Scientist: The target is a rhodanese-like domain-containing protein from an unclassified Campylobacter, possibly just one domain of it.

Target sequence: MPKINFNEIKSIEITKQNAENFEQLIDIRTPYEWNETGVIKGAKLVYFYDNDRVFNPKFLEEILAVVDVNKPVALICRRGVRSLMGAEILASSGLFKEIINLSGGMSKLLFEGYETQEIEKP

Starting minibinder, 89 residues: QNELERRFRKLFRKLLRRMPPDHREEFMELFRFVMRIFQRMLAPDDDPPPPPPDGPTRRHNHEALLKLFLKILEAQKRRYNQRANPQDQ

Computed backbone of the complex, before any changes:
């Protein structure tokens, strides 16, 4: 009998040395946060909840549109709370082979002096 | 919140009746897991306290989460059907 796996989430601490090593990185912070700090080079941007604390109803769809589910997908937020919940949502779908929660989040990375990229405006 | 769980449980029970009986327990586990996530998502996070809420109401977030729940369920039903009928992949 097949079993739904809800717990194939790995936690890896983000560091200045590993920040650009995640081929499929999603920054799930608010748009305000992306503009405030910049983002990790190469990150895709899919918010978890917006500037008004409204949850993104297309969260799963938007991530699926920008990743290959057969490769590891890493999530980062400010401190690791939203990214863990986001990772659990991805896990609940059963579509992803490997999901990584980047603990410490952008706050740790910025404290270490990582040089972020400004987001592109339309 | 108990209102979210009641509403989603009522919908989920209707969907569960259309599923093969031998897999209903796995989908009940999915429901419980997803409800736990959603309840944490709706819990206040106030350290530091956020500014007073000026955005959408709790009802708008319940509707967003309902849409997400239906997508999760659809994904899991498709995976189940693929295991039972591989030619439909």
């Amino acid at each position: 009998m097949p079993k739904i796996n809800f717990n194939e989430i790995k936690s890896i601490e983000i560091t200045k040395q590993n920040a650009e090593n995640f081929e499929q990185l999603i920054d799930i912070r608010t748009p305000y946060e992306w503009n405030e700090t910049g983002v990790i080079k190469g990150a895709k941007l899919v918010y978890f909840y917006d500037n008004d604390r409204v949850f993104n109803p297309k969260f799963l769809e938007e991530i699926l549109a920008v990743v290959d589910v057969n490769k590891p997908v890493a999530l980062i937020c400010r401190r690791g709370v939203r990214s863990l919940m986001g990772a659990e949502i991805l896990a609940s779908s059963g579509l992803f082979k490997e999901i990584i929660n980047l603990s410490g989040g952008m706050s740790k990375l910025l404290f270490e002096g990582y040089e972020t990229q400004e987001i592109e405006k339309p | 919140q108990n209102e979210l769980e009641r509403r989603f449980r009522k919908l989920f029970r209707k969907l569960l009746r259309r599923m093969p009986p031998d897999h209903r327990e796995e989908f009940m586990e999915l429901f419980r897991f997803v409800m736990r996530i959603f309840q944490r998502m709706l819990a206040p996070d106030d350290d530091p306290p956020p500014p007073p809420p000026d955005g959408p109401t709790r009802r708008h977030n319940h509707e967003a989460l309902l849409k997400l729940f239906l997508k999760i369920l659809e994904a899991q039903k498709r995976r189940y059907n693929q295991r039972a009928n591989p030619q439909d992949q």

Where does the binder sit?

Colleague: Its second and third helices cover the target's hydrophobic F48, F55, M85 and I89, along with E88 and the stretch from S92 to L95. All structures and binding changes here are computed, not measured. Each candidate adds swaps to the baseline, the best design so far.

Scientist: How does R40E/I72R affect binding strength?

Colleague: Predicted strength falls sharply. Binder R40 formed a salt bridge with target E88, and binder I72 lay against target S92. Charge repulsion and a crowded arginine are plausible causes, but no reliable pose emerges.

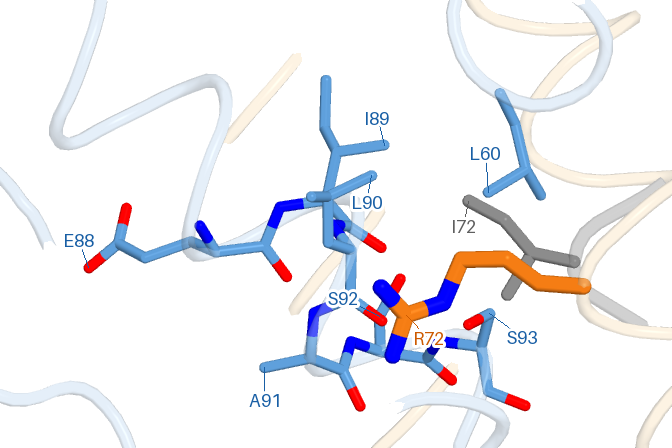
I72R laid onto the earlier pose near target I89 and S92, with the old side chain gray, the new one orange and target residues blue. Each close-up shows one of several predicted models, with close polar atoms joined by dashes; a bond that most other predictions lack is treated as absent in the text.

Scientist: Does D45G/A64L make the association less stable?

Colleague: No, modelled stability is about the same. The binder's loop residue D45 only grazed target R53, and leucine at 64 meets target F55 and P57 as alanine did. Neither swap is kept.

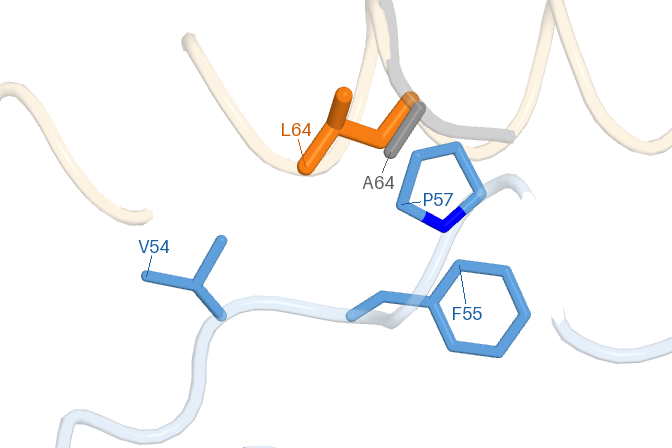
A64L beside target V54, F55 and P57.

Scientist: What's the verdict on E26R/A64L?

Colleague: Unfavourable, with weaker predicted binding. Binder R26 reaches target I4, but the pose shifts and binder M41 leaves target M85 and I89. A64L was tolerated with D45G, which casts suspicion on E26R without isolating it.

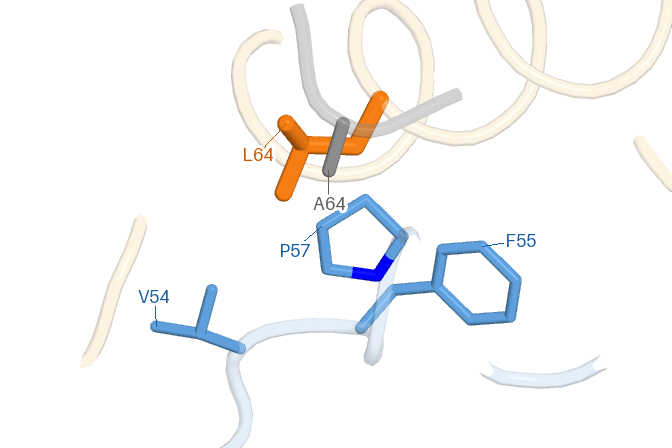
A64L with target V54, F55 and P57.

Scientist: H23F/Q76G: gain, loss or wash?

Colleague: A large predicted loss. Binder position 23 has no stable contact either way. Glycine at 76 gives up a hydrogen bond to target S92's backbone and packing against S93, and the binder shifts. Glycine may also loosen the third helix.

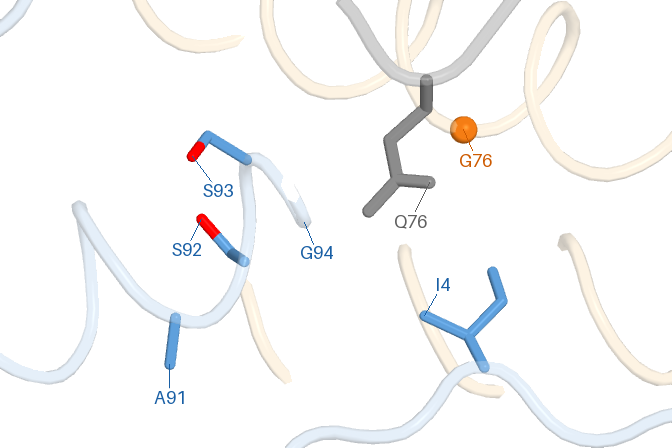
Q76G near target S92, S93 and G94.

Scientist: Does P56W/L65M improve affinity?

Colleague: No, expected affinity is steady, so the baseline stays. Binder position 56 remains without a lasting contact, and M65 loses leucine's contact with target F55. New contacts elsewhere, including binder F27 against target I4, may compensate.

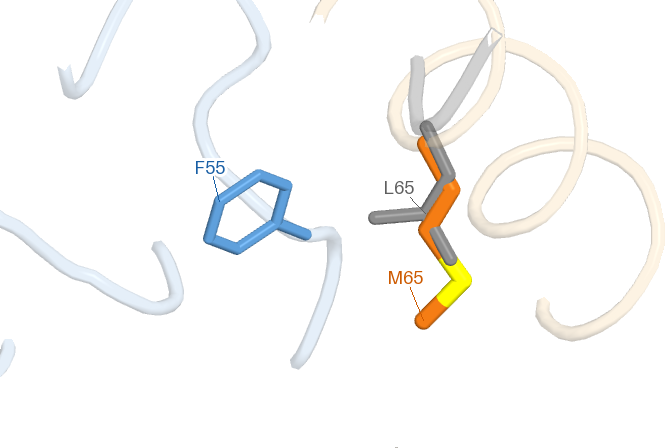
L65M near target F55.

Scientist: Is the D45N/R83K candidate a better binder than the baseline?

Colleague: No, they're predicted to be on par. Binder N45 picks up target V81, while binder K83 merely brushes target P2. These peripheral contacts seem to add little.

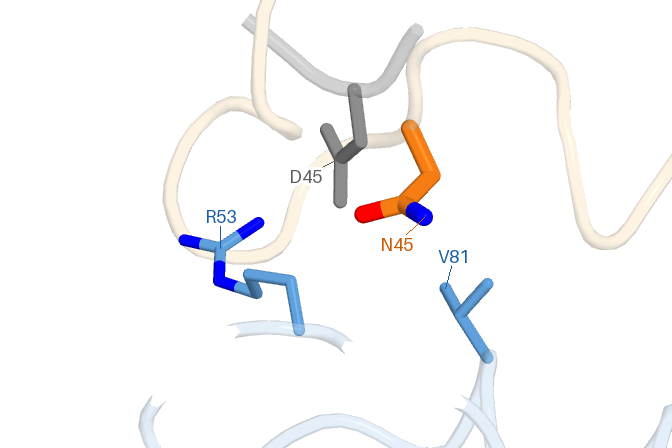
D45N near target R53 and V81.

Scientist: What does L68N/Q76L do to binding strength?

Colleague: Computed strength drops greatly, and the binder cannot be placed reliably. Asparagine puts a polar group where binder L68 met target I89, while leucine at 76 cannot make glutamine's side-chain hydrogen bond. Either could be responsible.

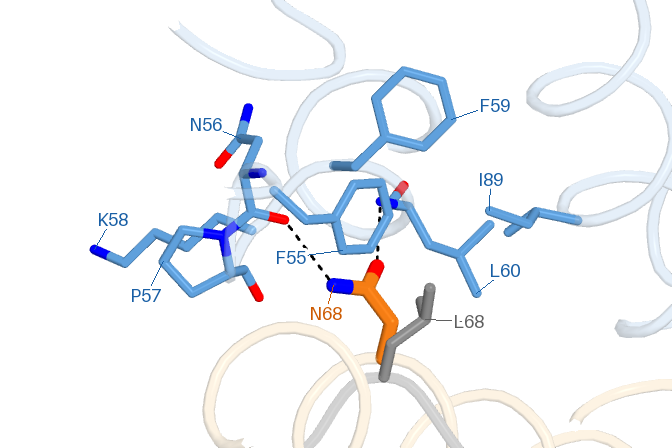
L68N among target F55, L60 and I89.

Scientist: Does M41L/R83I destabilize the association?

Colleague: Yes, severely, in the prediction. Binder M41 spanned target F48, F55, M85 and I89. Leucine keeps the aromatic pair and adds a backbone hydrogen bond to target R53, but loses the other two, perhaps for lack of reach. Binder I83 newly touches target P2, so the blame isn't isolated.

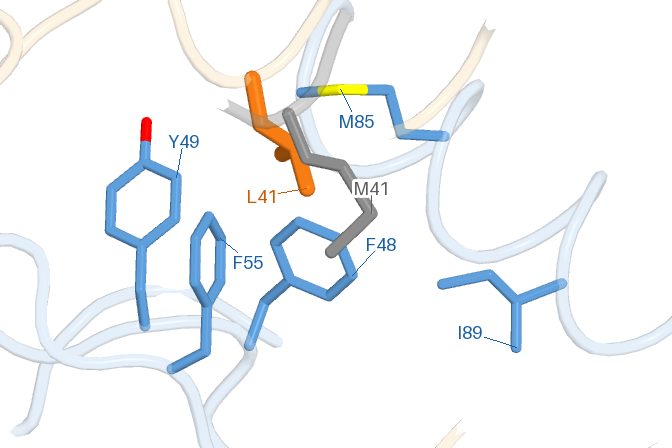
M41L among target F48, F55, M85 and I89.

Scientist: How do you judge R40V/L68I?

Colleague: Very unfavourable for predicted binding, with no dependable pose. Valine cannot form the salt bridge to target E88, and isoleucine, branching nearer the backbone, may fit differently against target I89.

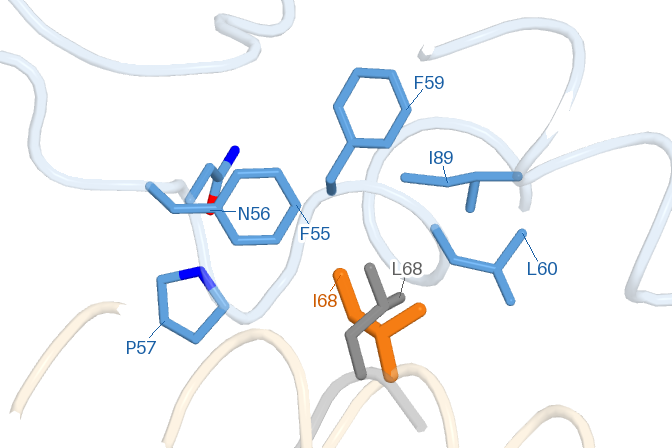
L68I among target F55, L60 and I89.

Scientist: Is F33K/Q76S a gain, a loss or a wash?

Colleague: A heavy computed loss, with the placement uncertain. Binder F33 rested against target F6, E88 and S92, and lysine replaces that ring with a flexible, charged chain. Serine at 76 may be too short to reach target S92's backbone.

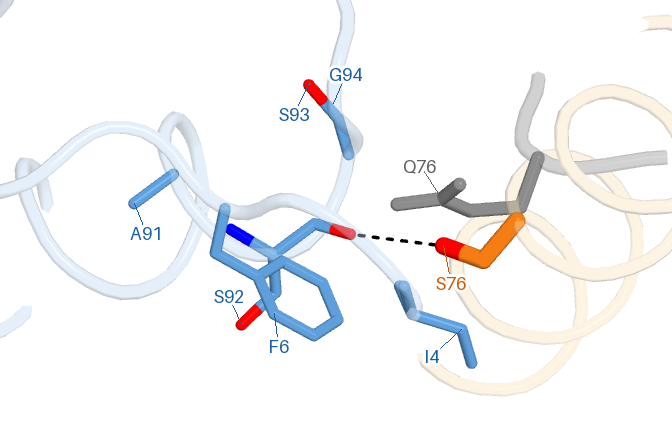
Q76S near target S92, S93 and G94.

Scientist: Does affinity improve with H23F/I37L?

Colleague: Yes, predicted affinity improves, and this becomes the baseline. In the second helix, binder L37 keeps target E88 and I89 and adds M85, while binder M41 gains a backbone hydrogen bond to target Y49. Binder F23 has no consistent contact, so leucine's fit is the likelier explanation, though the swaps aren't separated.

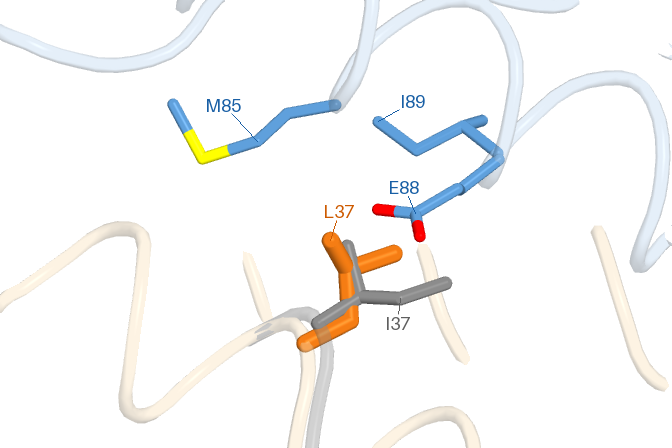
I37L beside target M85, E88 and I89.

Scientist: Does E29H/I72V make a better binder than this baseline?

Colleague: No, it's predicted to be poorer. Histidine loses binder E29's contact with target K3, and possibly some charge attraction. Valine at 72 still meets target S92, but offers less hydrophobic surface.

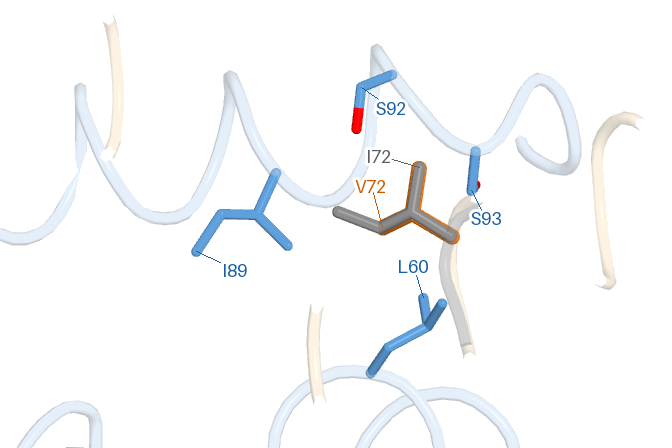
I72V near target I89, S92 and S93.

Scientist: What's the impact of R40V/P50Q?

Colleague: Modelled binding weakens drastically, leaving no trustworthy pose. Binder P50 only skimmed target R53, whereas binder R40 paired with target E88. Every candidate removing that arginine has fared badly, suggesting the salt bridge matters, although each carried a second swap.

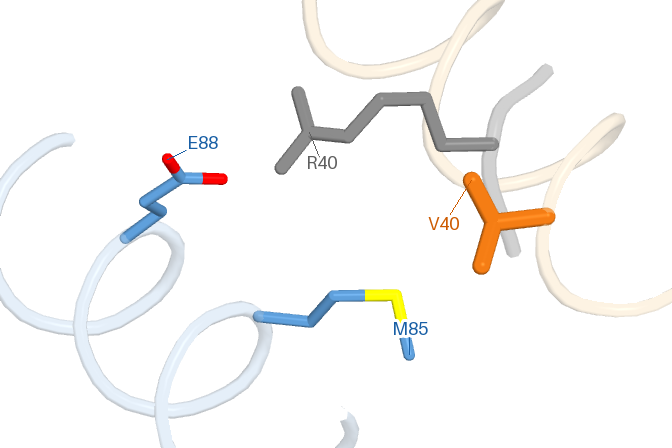
R40V near target M85 and E88.

Scientist: Is the association less stable with P44V/R79Q?

Colleague: No, it's predicted to be more stable, and both swaps join the baseline. Unlike proline, binder V44 rests against target M85 and makes a backbone hydrogen bond to R53. Glutamine at 79 moves a hydrogen bond from target G94's backbone to S93's, and touches G94 and L95. The binder's D46 and D47 gain salt bridges to target R82 and R78 respectively, though D47 gives up R82. Either swap, or both, could drive the gain.

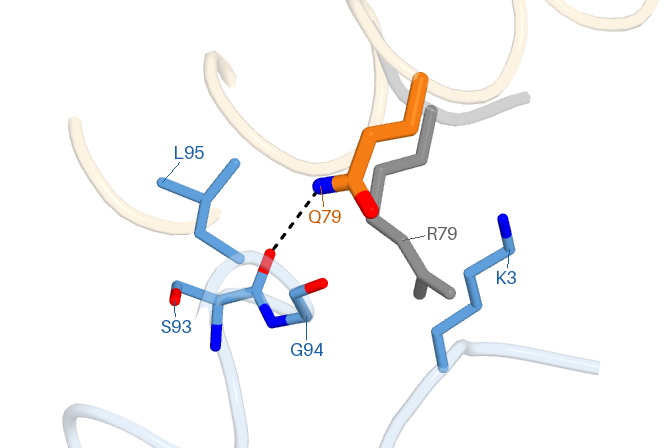
R79Q beside target S93, G94 and L95.

Scientist: And the verdict on D47E/L68M?

Colleague: Neutral: predicted binding is essentially unchanged, and neither is kept. Binder M68 reaches target F55, F59 and L60 as well as I89. Binder E47 loses the salt bridge to target R78 and approaches the like-charged E33. The effects may cancel.

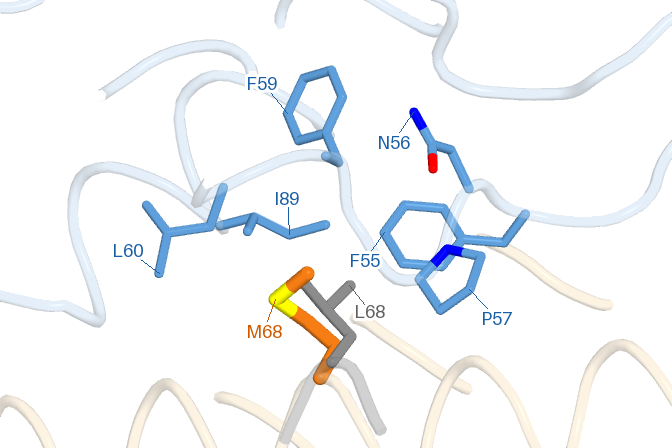
L68M among target F55, F59, L60 and I89.

Scientist: Gain, loss or wash for P49G/T57M?

Colleague: A predicted loss. Binder M57 settles against target V54, but G49 loses proline's faint touch on target R53. The binder's D47 also loses its salt bridge to target R78, and its P48 leaves target Y49. Glycine may make the loop too mobile.

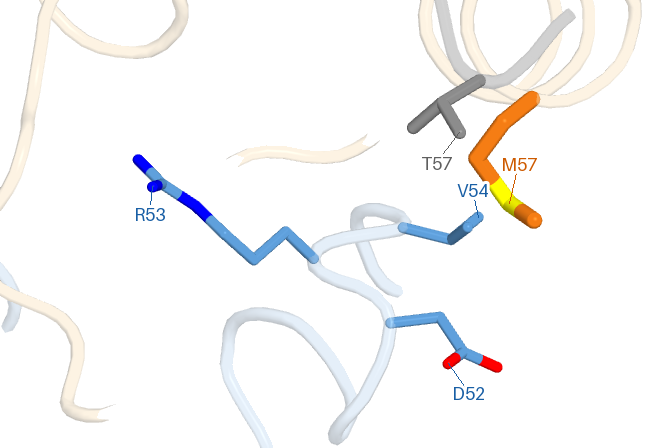
T57M near target D52, R53 and V54.

Scientist: Which design comes out best overall?

Colleague: The one carrying H23F/I37L/P44V/R79Q. It is predicted to bind far better than the start, with a confidently modelled interface.

Final sequence: QNELERRFRKLFRKLLRRMPPDFREEFMELFRFVMRLFQRMLAVDDDPPPPPPDGPTRRHNHEALLKLFLKILEAQKRQYNQRANPQDQ

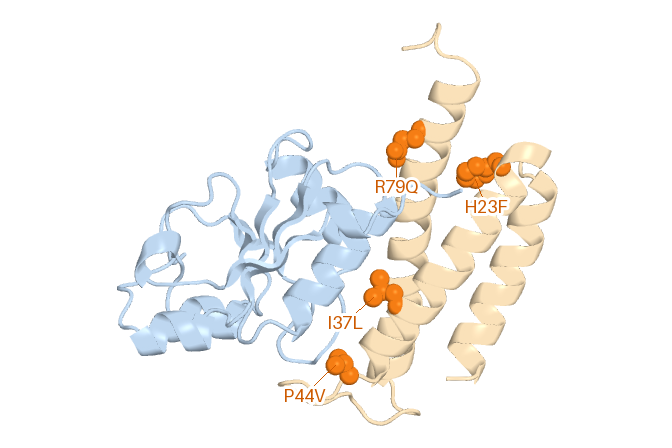
The final complex, with the target pale blue, the binder pale orange and side chains that differ from the start as orange spheres.

Scientist: So what does this target want from a binder?

Colleague: The predictions favour a hydrophobic centre: binder F33 against target F6, binder L37 against target M85 and I89, and a long, flexible M41 spanning those two and target F48 and F55. Binder position 68 suits leucine or methionine.

Around that centre, they favour binder R40 opposite target E88, glutamines at 76 and 79 bonding to the backbone of target S92 and S93, and the unvaried binder N61 bonding to that of target R53 and F55. In the binder's loop, they favour V44, with acidic D46 and D47 facing the target's arginines.

They argue against removing the binder's positive charge at 40, placing polar or charged side chains at 33, 68 or 72, shortening 41 or 72, replacing Q76, or putting glycine at 49. Since all swaps came in pairs, each single-position preference remains an inference.